The target is a LysR family transcriptional regulator from Weissella: MNLKDLTYFAALAEQKQFTAVSEQFGVTQPTISYALKRLEEEFESALIVRDTTKKSVVLTKTGQLVYELAVKIRREIAFTKEEVALQSIEKLRFGLPPIIGMYYFRDLLKKIGRVRTIALFGDG

The starting antibody Fv, numbered sequentially along each chain: VH: EVKLVESGGGLVKPGGSLKLSCAASGFPSKHYRMSWVRQTADKRLEWVASIFTEESIEYSGSVKGRFTISRDIARNILYLQMSSLRSEDTAMYYCARERRGTFALDYWGQGTLVTVSA VL: DVVVTQTPLSLPVSLGDQASISCRSSQSLQLDEDEYILEWYLQKPGQSPKLLIYKASNRASGVPDRFSGSGSGTDFTLKISRVEAEDLGVYYCFQGFHKPETFGGGTKLEIK

This is the structural model for those sequences.
């Protein structure tokens, strides 16, 4: 089991179509099926119902639990990326070359006084 | 030691039925996808059916609707119930274990011969 | 169905020769940039098939290092650097990446 498997499975649970997920990620449909296979082996249970080959993916009880895990991991990754970005903005404010990912923060610095930020400036 | 032993093969007339068994030892088969693969007299290999859970069962098109794969987890036995047998079902039937995380069949039994003949 | 085509059908060799067996898939077996989902089996006379190579290039446990697998996309090769008598038999490639699973037609490795 790896993060890519969970990412593909979460998309499958949301889009309910193997084709849509393969198009979203630019991979083949068997790639999505293989990710599902590895997850089902990890949890030793079916994650989707296959009673109709028509089109619709429906989660099993285990599938719902794994989906909730995948969503939680996605949120934690997004949160951590945001914290890292804020750390870069704080480094800019106190010293340096930087990347400003927040329009508001950059505008606020202009209004409040870059003089203070520059005075604290060490090289970042 | 991982070991797979098939049994239940024999001679049967067209339209008849036969149930194959595969006794697994040295590993708990519930953690593995298990497959039946058959070999015809010309030495060609054909995948027949696979099972991981009751919701994860697949059949080749040539046997779908006629064959049923199942397992007894407590006894560590894999089954293949064959019905409506045809002459083209004549083959050596192997059970095989799939290596986790792959499609590779890493252990095979010795096979059991099924002959369908008038 | 995805067809995997083996060549040659028969490969006569002398002991100690290098042998090379080809498997071509009708569709790509690429999982990722560097993972390809193709297996090789050897069936010695009177025996059941035995796994040699999985995921195109990984030797199964107990398989001598004279066996190597390579290839990408649709074209795969099994090489035996120095053929020994115990290597004789029929070699099969196999793909399970696309459903249904399919085997190649086999390549018989035999002594000249």

All structures and binding effects here are predicted by computation, not measured in a laboratory.

## Design 1: VH R100Y

VH R100, in CDR-H3, packs against target E41, hydrogen-bonds to its backbone and forms a salt bridge with E44. Following R100Y, the target is predicted to be bound far worse than by the baseline, here the starting design. No reliable pose emerges. Tyrosine probably cannot replace a long, positive side chain among these glutamates.

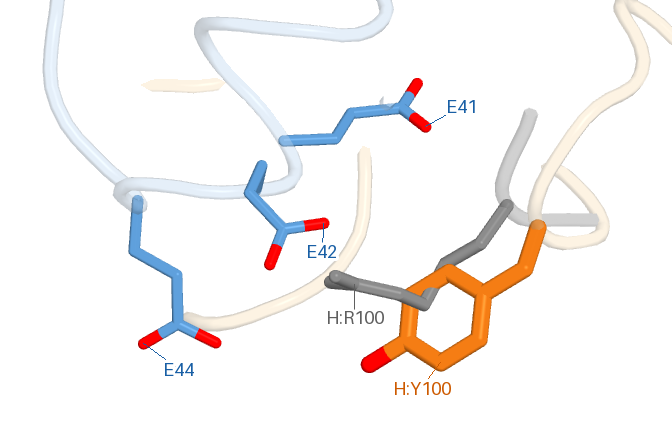
VH R100Y laid onto the baseline pose near target E41, E42 and E44, with the old side chain gray, the new one orange and target residues blue. Dashes in these pictures mark polar contacts in a single prediction; the text counts only contacts that most of the models share.

## Design 2: VH H31K

VH H31, in CDR-H1, rests against target E44 and hydrogen-bonds to it. The thing to know about H31K is that it leaves the predicted interaction about the same, so the baseline stands. Lysine keeps the packing without the hydrogen bond, suggesting that this bond is dispensable.

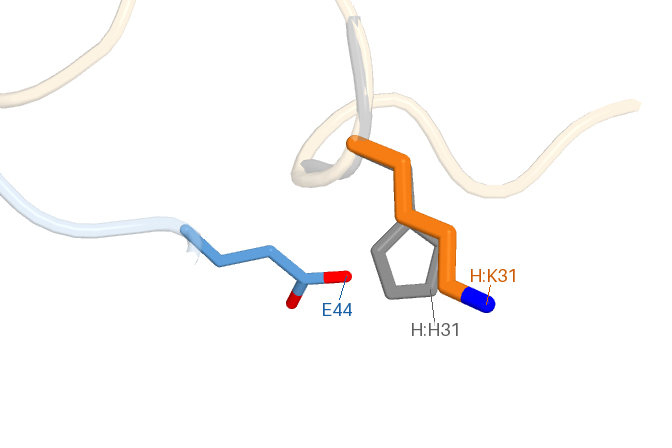
VH H31K beside target E44.

## Design 3: VH R33W, VH F103Y and VL H98F

VH R33 sits near the like-charged target K37, VH F103 lies against Y34 and K37, and VL H98 contacts P30. Together, these substitutions favor predicted binding, and this design becomes the baseline.

VH W33 packs against target E41, while VH Y103 and VL F98 keep their predecessors' partners. VH E55 loses contact with A46. Relieving charge repulsion and offering proline a less polar ring may both help, but this design cannot separate them.

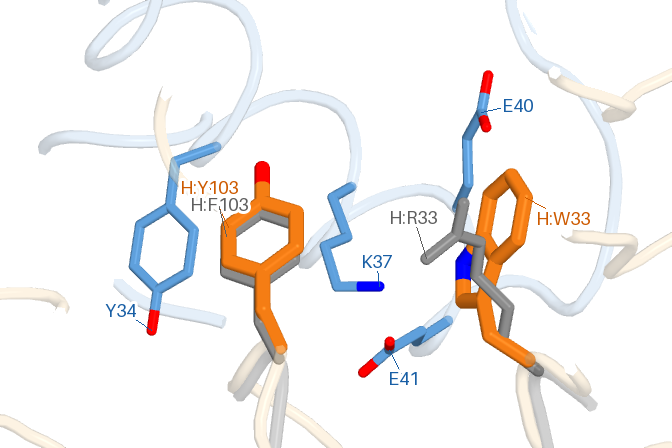
VH F103Y and R33W with target Y34, K37, E40 and E41.

## Design 4: VL L31F and D32Q

In CDR-L1, VL L31 packs against target T31 and Y34, and VL D32 forms a salt bridge with K4. Following L31F and D32Q, the target is expected to be bound worse than by the baseline. VL F31 additionally reaches target R38, but VL Q32 only grazes N2, K4 and R38. The lost charge pair may outweigh the added packing, though neither substitution is tested alone.

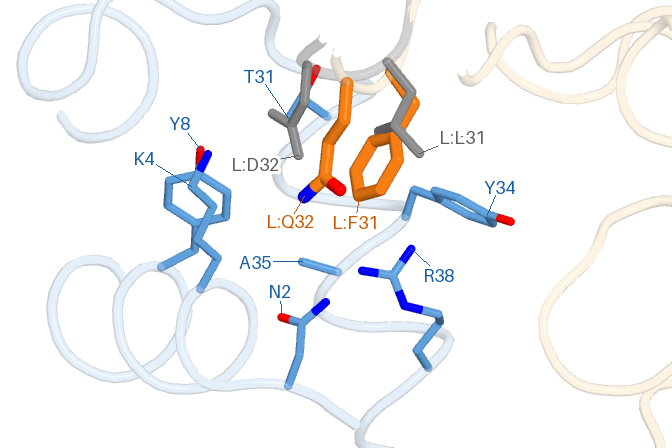
VL L31F and D32Q near target K4, T31, Y34 and R38.

## Design 5: VH F52W, VH Y103F and VL F98V

VH F52, in CDR-H2, lies across target E40, E41 and E44. VH Y103 contacts Y34 and K37, and VL F98 contacts P30. This combination weakens the modelled interaction. VH W52 packs against E44 and A46, leaving E40 and E41, while the other two positions keep their partners. The larger ring may fit poorly, but any of the three could be responsible.

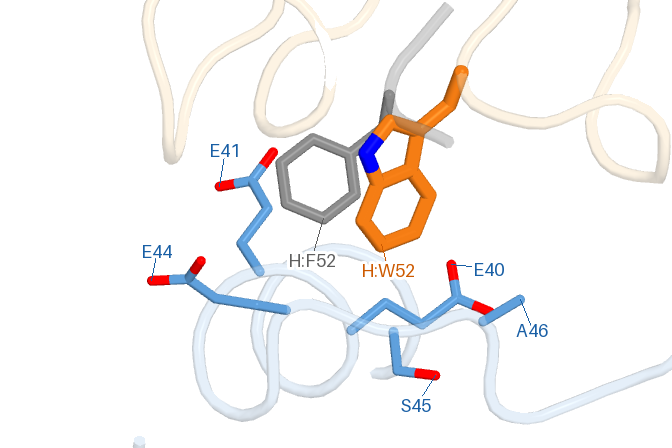
VH F52W with target E40, E41, E44 and A46.

## Design 6: VH E98K and VL F97I

VH E98 forms a salt bridge with target K37, although it also lies near the like-charged E41. VL F97, in CDR-L3, covers P30 and T31. These substitutions strongly disfavor predicted binding, and no dependable pose is found. The charge reversal would set lysine against target K37, a plausible cause, but losing the VL ring may also matter.

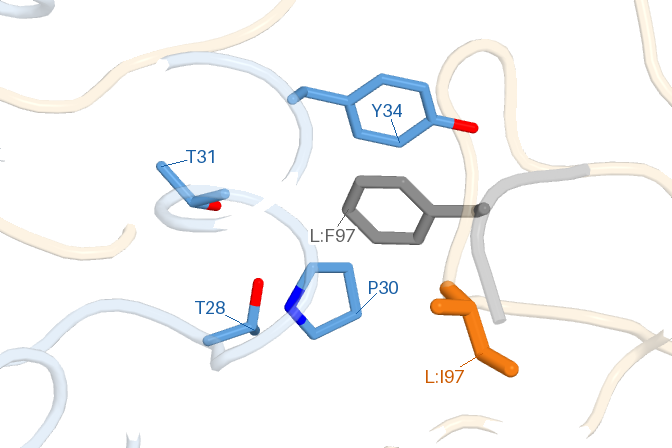
VL F97I near target P30, T31 and Y34.

## Design 7: VH H31K and T53N

VH H31 packs and hydrogen-bonds with target E44, while VH T53, in CDR-H2, only brushes E44, S45 and A46. Following H31K and T53N, the target is predicted to be bound better, and both enter the baseline.

Both new side chains make only light contact. Nearby, however, VH K30 gains a salt bridge with target E44 and VH E55 returns to A46, so the benefit may be indirect. H31K alone was neutral on an earlier baseline, which hints at T53N without isolating it.

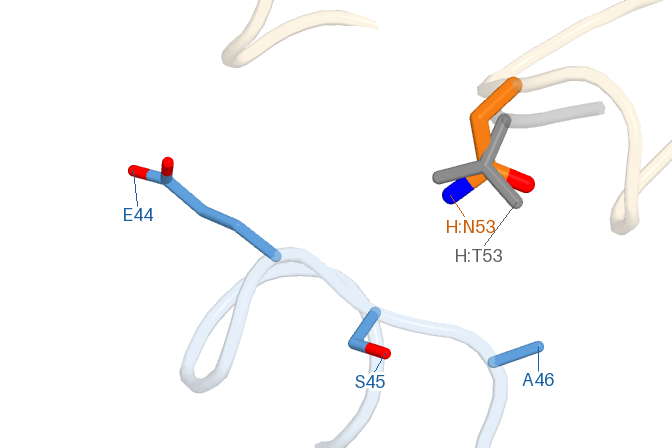
VH T53N beside target E44, S45 and A46.

## Design 8: VH Y103F

VH Y103, in CDR-H3, packs against target Y34 and K37. The thing to know about Y103F is that it weakens the predicted interaction. Phenylalanine touches the same residues, so the contacts do not explain the loss. The comparison does show that the hydroxyl is favored here, and it may account for some of the changes in designs 3 and 5.

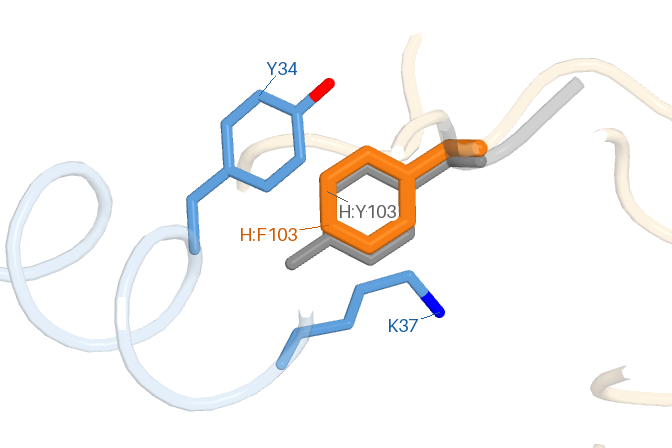
VH Y103F against target Y34 and K37.

## Design 9: VL G96R

VL G96, in CDR-L3, has no consistent contact with the target. G96R strongly disfavors computed binding. The arginine's backbone hydrogen-bonds to target Y34, but its charge lies near K37. VH G101 loses its own bond to Y34, and VH K30 its salt bridge with E44. Repulsion and crowding are likely reasons: a position without contacts is not necessarily free space.

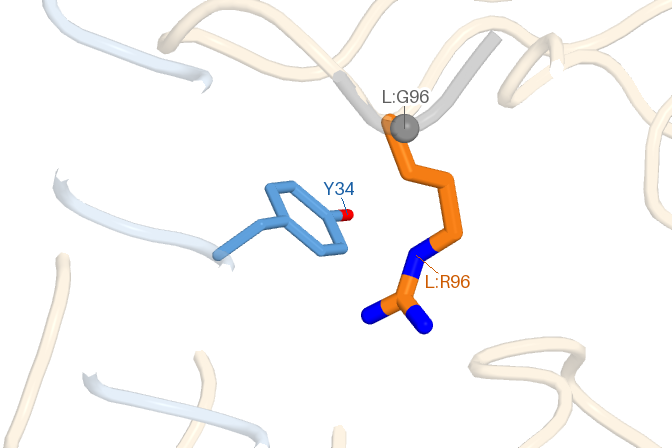
VL G96R beside target Y34.

## Design 10: VL L31I, I37M and F98P

VL L31 contacts target T31 and Y34, VL I37 contacts Y34, and VL F98 contacts P30. Following these substitutions, the target is expected to be bound far worse than by the baseline.

VL I31 packs against P30 and Y34 and makes a backbone hydrogen bond to T31. VL P98 retains P30, but VL M37 hardly reaches Y34. VH E55 gains hydrogen bonds to S45 and A46, while VH W33 moves from E41 to K37 and VH R100 loses its bond to the E41 backbone. Reshaping VL seems to disturb how VH sits.

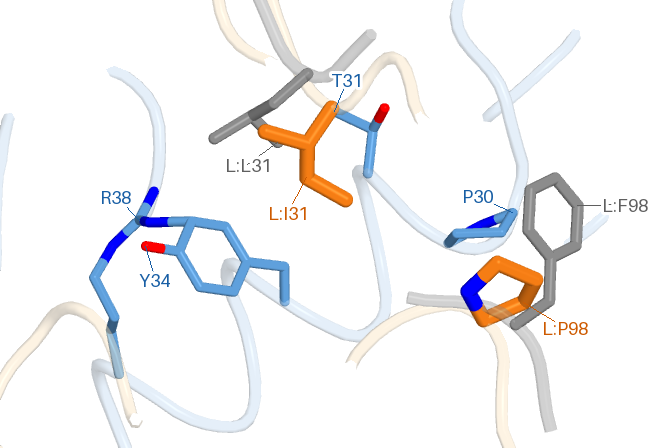
VL L31I and F98P near target P30, T31 and Y34.

## Design 11: VL L31D and I37W

VL L31 and I37 both press against target Y34, and L31 also touches T31. Replacing them with aspartate and tryptophan weakens the predicted interaction. VL W37 keeps Y34, but VL D31 merely skims T31. VH Y103 gains contact with R38, yet VH W33 again trades E41 for K37 and VH R100 loses its hydrogen bond to E41. A short, charged side chain probably covers Y34 poorly, and tryptophan's bulk may contribute.

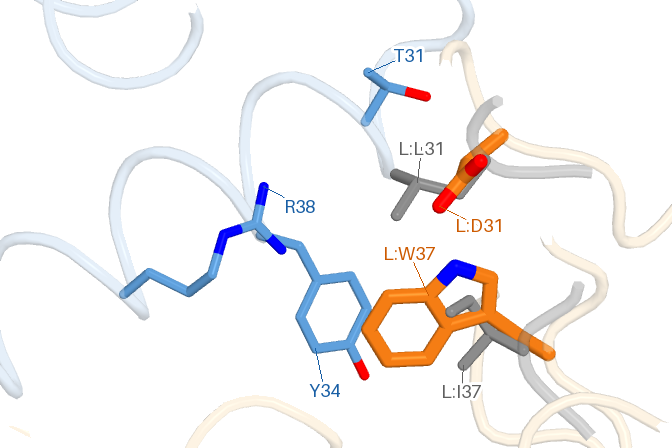
VL L31D and I37W near target T31, Y34 and R38.

## Design 12: VL D32N and F97W

VL D32 pairs with target K4, and VL F97 packs against P30 and T31. D32N with F97W strongly disfavors predicted binding, leaving no trustworthy pose. Asparagine removes the charge, and tryptophan may be too large for the site. Either could explain the result.

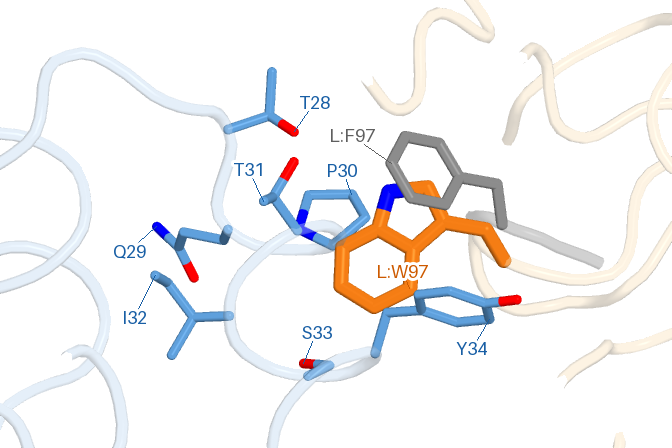
VL F97W laid onto the baseline pose near target P30, T31 and Y34.

## Design 13: VH S56I

VH S56, in CDR-H2, only lightly touches target E40, A46 and R50. Following S56I, the target is predicted to be bound better, and this design becomes the baseline.

Isoleucine packs against those same residues, probably filling space between the alanine and the nonpolar stems of the charged side chains. VH N53 and E55 gain hydrogen bonds to the target backbone at E44 and A46, respectively, and the VH T102 backbone bonds to K37.

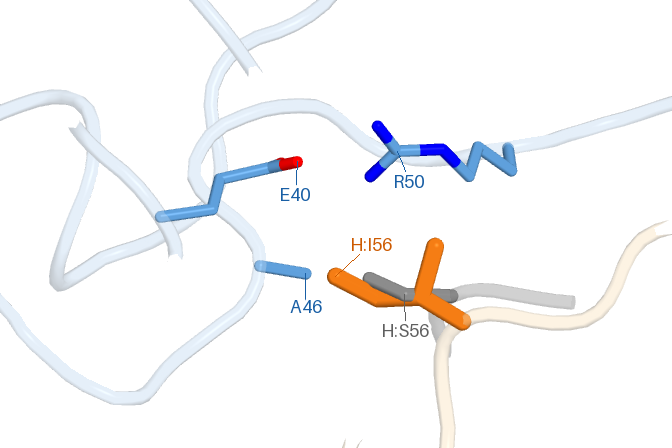
VH S56I with target E40, A46 and R50.

## Design 14: VL F97K and F98M

VL F97 covers target P30 and T31, with VL F98 also on P30. The thing to know about F97K and F98M is that together they weaken the modelled interaction. VL K97 keeps only P30, which VL M98 scarcely touches. VL L31 gains P30 and VL G96 bonds to Y34, but VH G101 and T102 lose their backbone bonds to Y34 and K37. Flexible side chains likely cover this patch less well than rings.

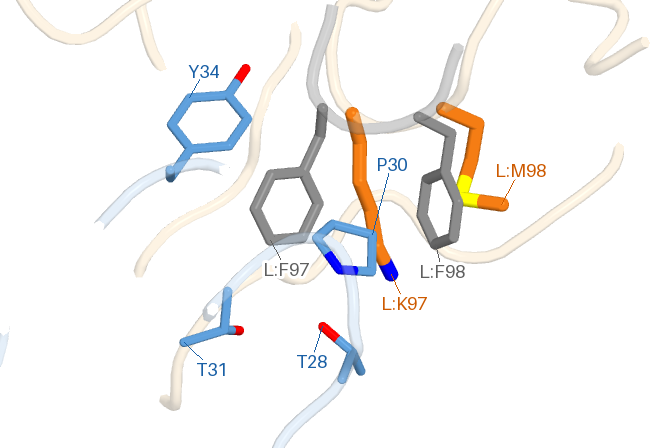
VL F97K and F98M near target P30, T31 and Y34.

## Design 15: VH F52I

VH F52 spans target E40, E41 and E44. F52I strongly disfavors predicted binding. Isoleucine reaches only E41, while VH N53 loses its bond to the E44 backbone and VH I56 loses R50. Since tryptophan also gave up part of this surface in design 5, phenylalanine's size and flat shape appear to matter more than hydrophobicity alone.

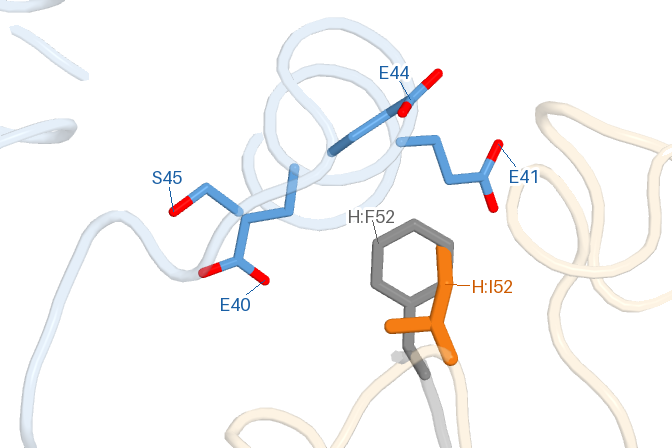
VH F52I with target E40, E41 and E44.

## The overall best

Design 13 is the best, with a confidently modelled interface and far better predicted binding than the start. It carries VH H31K, R33W, T53N, S56I and F103Y, plus VL H98F.

Its sequence: VH: EVKLVESGGGLVKPGGSLKLSCAASGFPSKKYWMSWVRQTADKRLEWVASIFNEEIIEYSGSVKGRFTISRDIARNILYLQMSSLRSEDTAMYYCARERRGTYALDYWGQGTLVTVSA VL: DVVVTQTPLSLPVSLGDQASISCRSSQSLQLDEDEYILEWYLQKPGQSPKLLIYKASNRASGVPDRFSGSGSGTDFTLKISRVEAEDLGVYYCFQGFFKPETFGGGTKLEIK

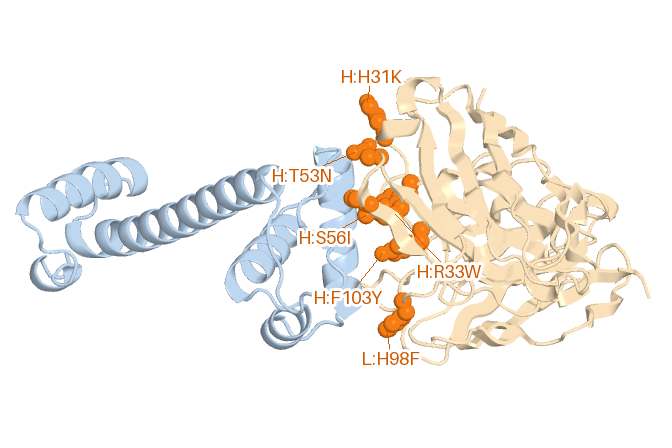
The final complex, with the target pale blue, the binder pale orange and side chains that differ from the start as orange spheres.

## What this target wants

Around the target's helical residues K37, E40 and E41, the predictions favor charge pairing combined with aromatic packing: VH E98 opposite K37, VH R100 and W33 against E41, and VH F52 across E40, E41 and E44. VH G101 and T102 add backbone hydrogen bonds, and VH 103 prefers tyrosine to phenylalanine. At the target's loop residues A46 and R50, the predictions favor nonpolar bulk from VH I56, with VH N53 and E55 bonding to the nearby backbone.

Target P30, T31 and Y34 appear to want nonpolar cover from VL L31, I37, F97 and F98, and K4 an acidic partner at VL D32, although these positions were only changed in combination. The predictions argue against adding positive charge near target K37, putting a bulky residue at VL G96, replacing VH R100 with tyrosine, or changing the size of VH F52.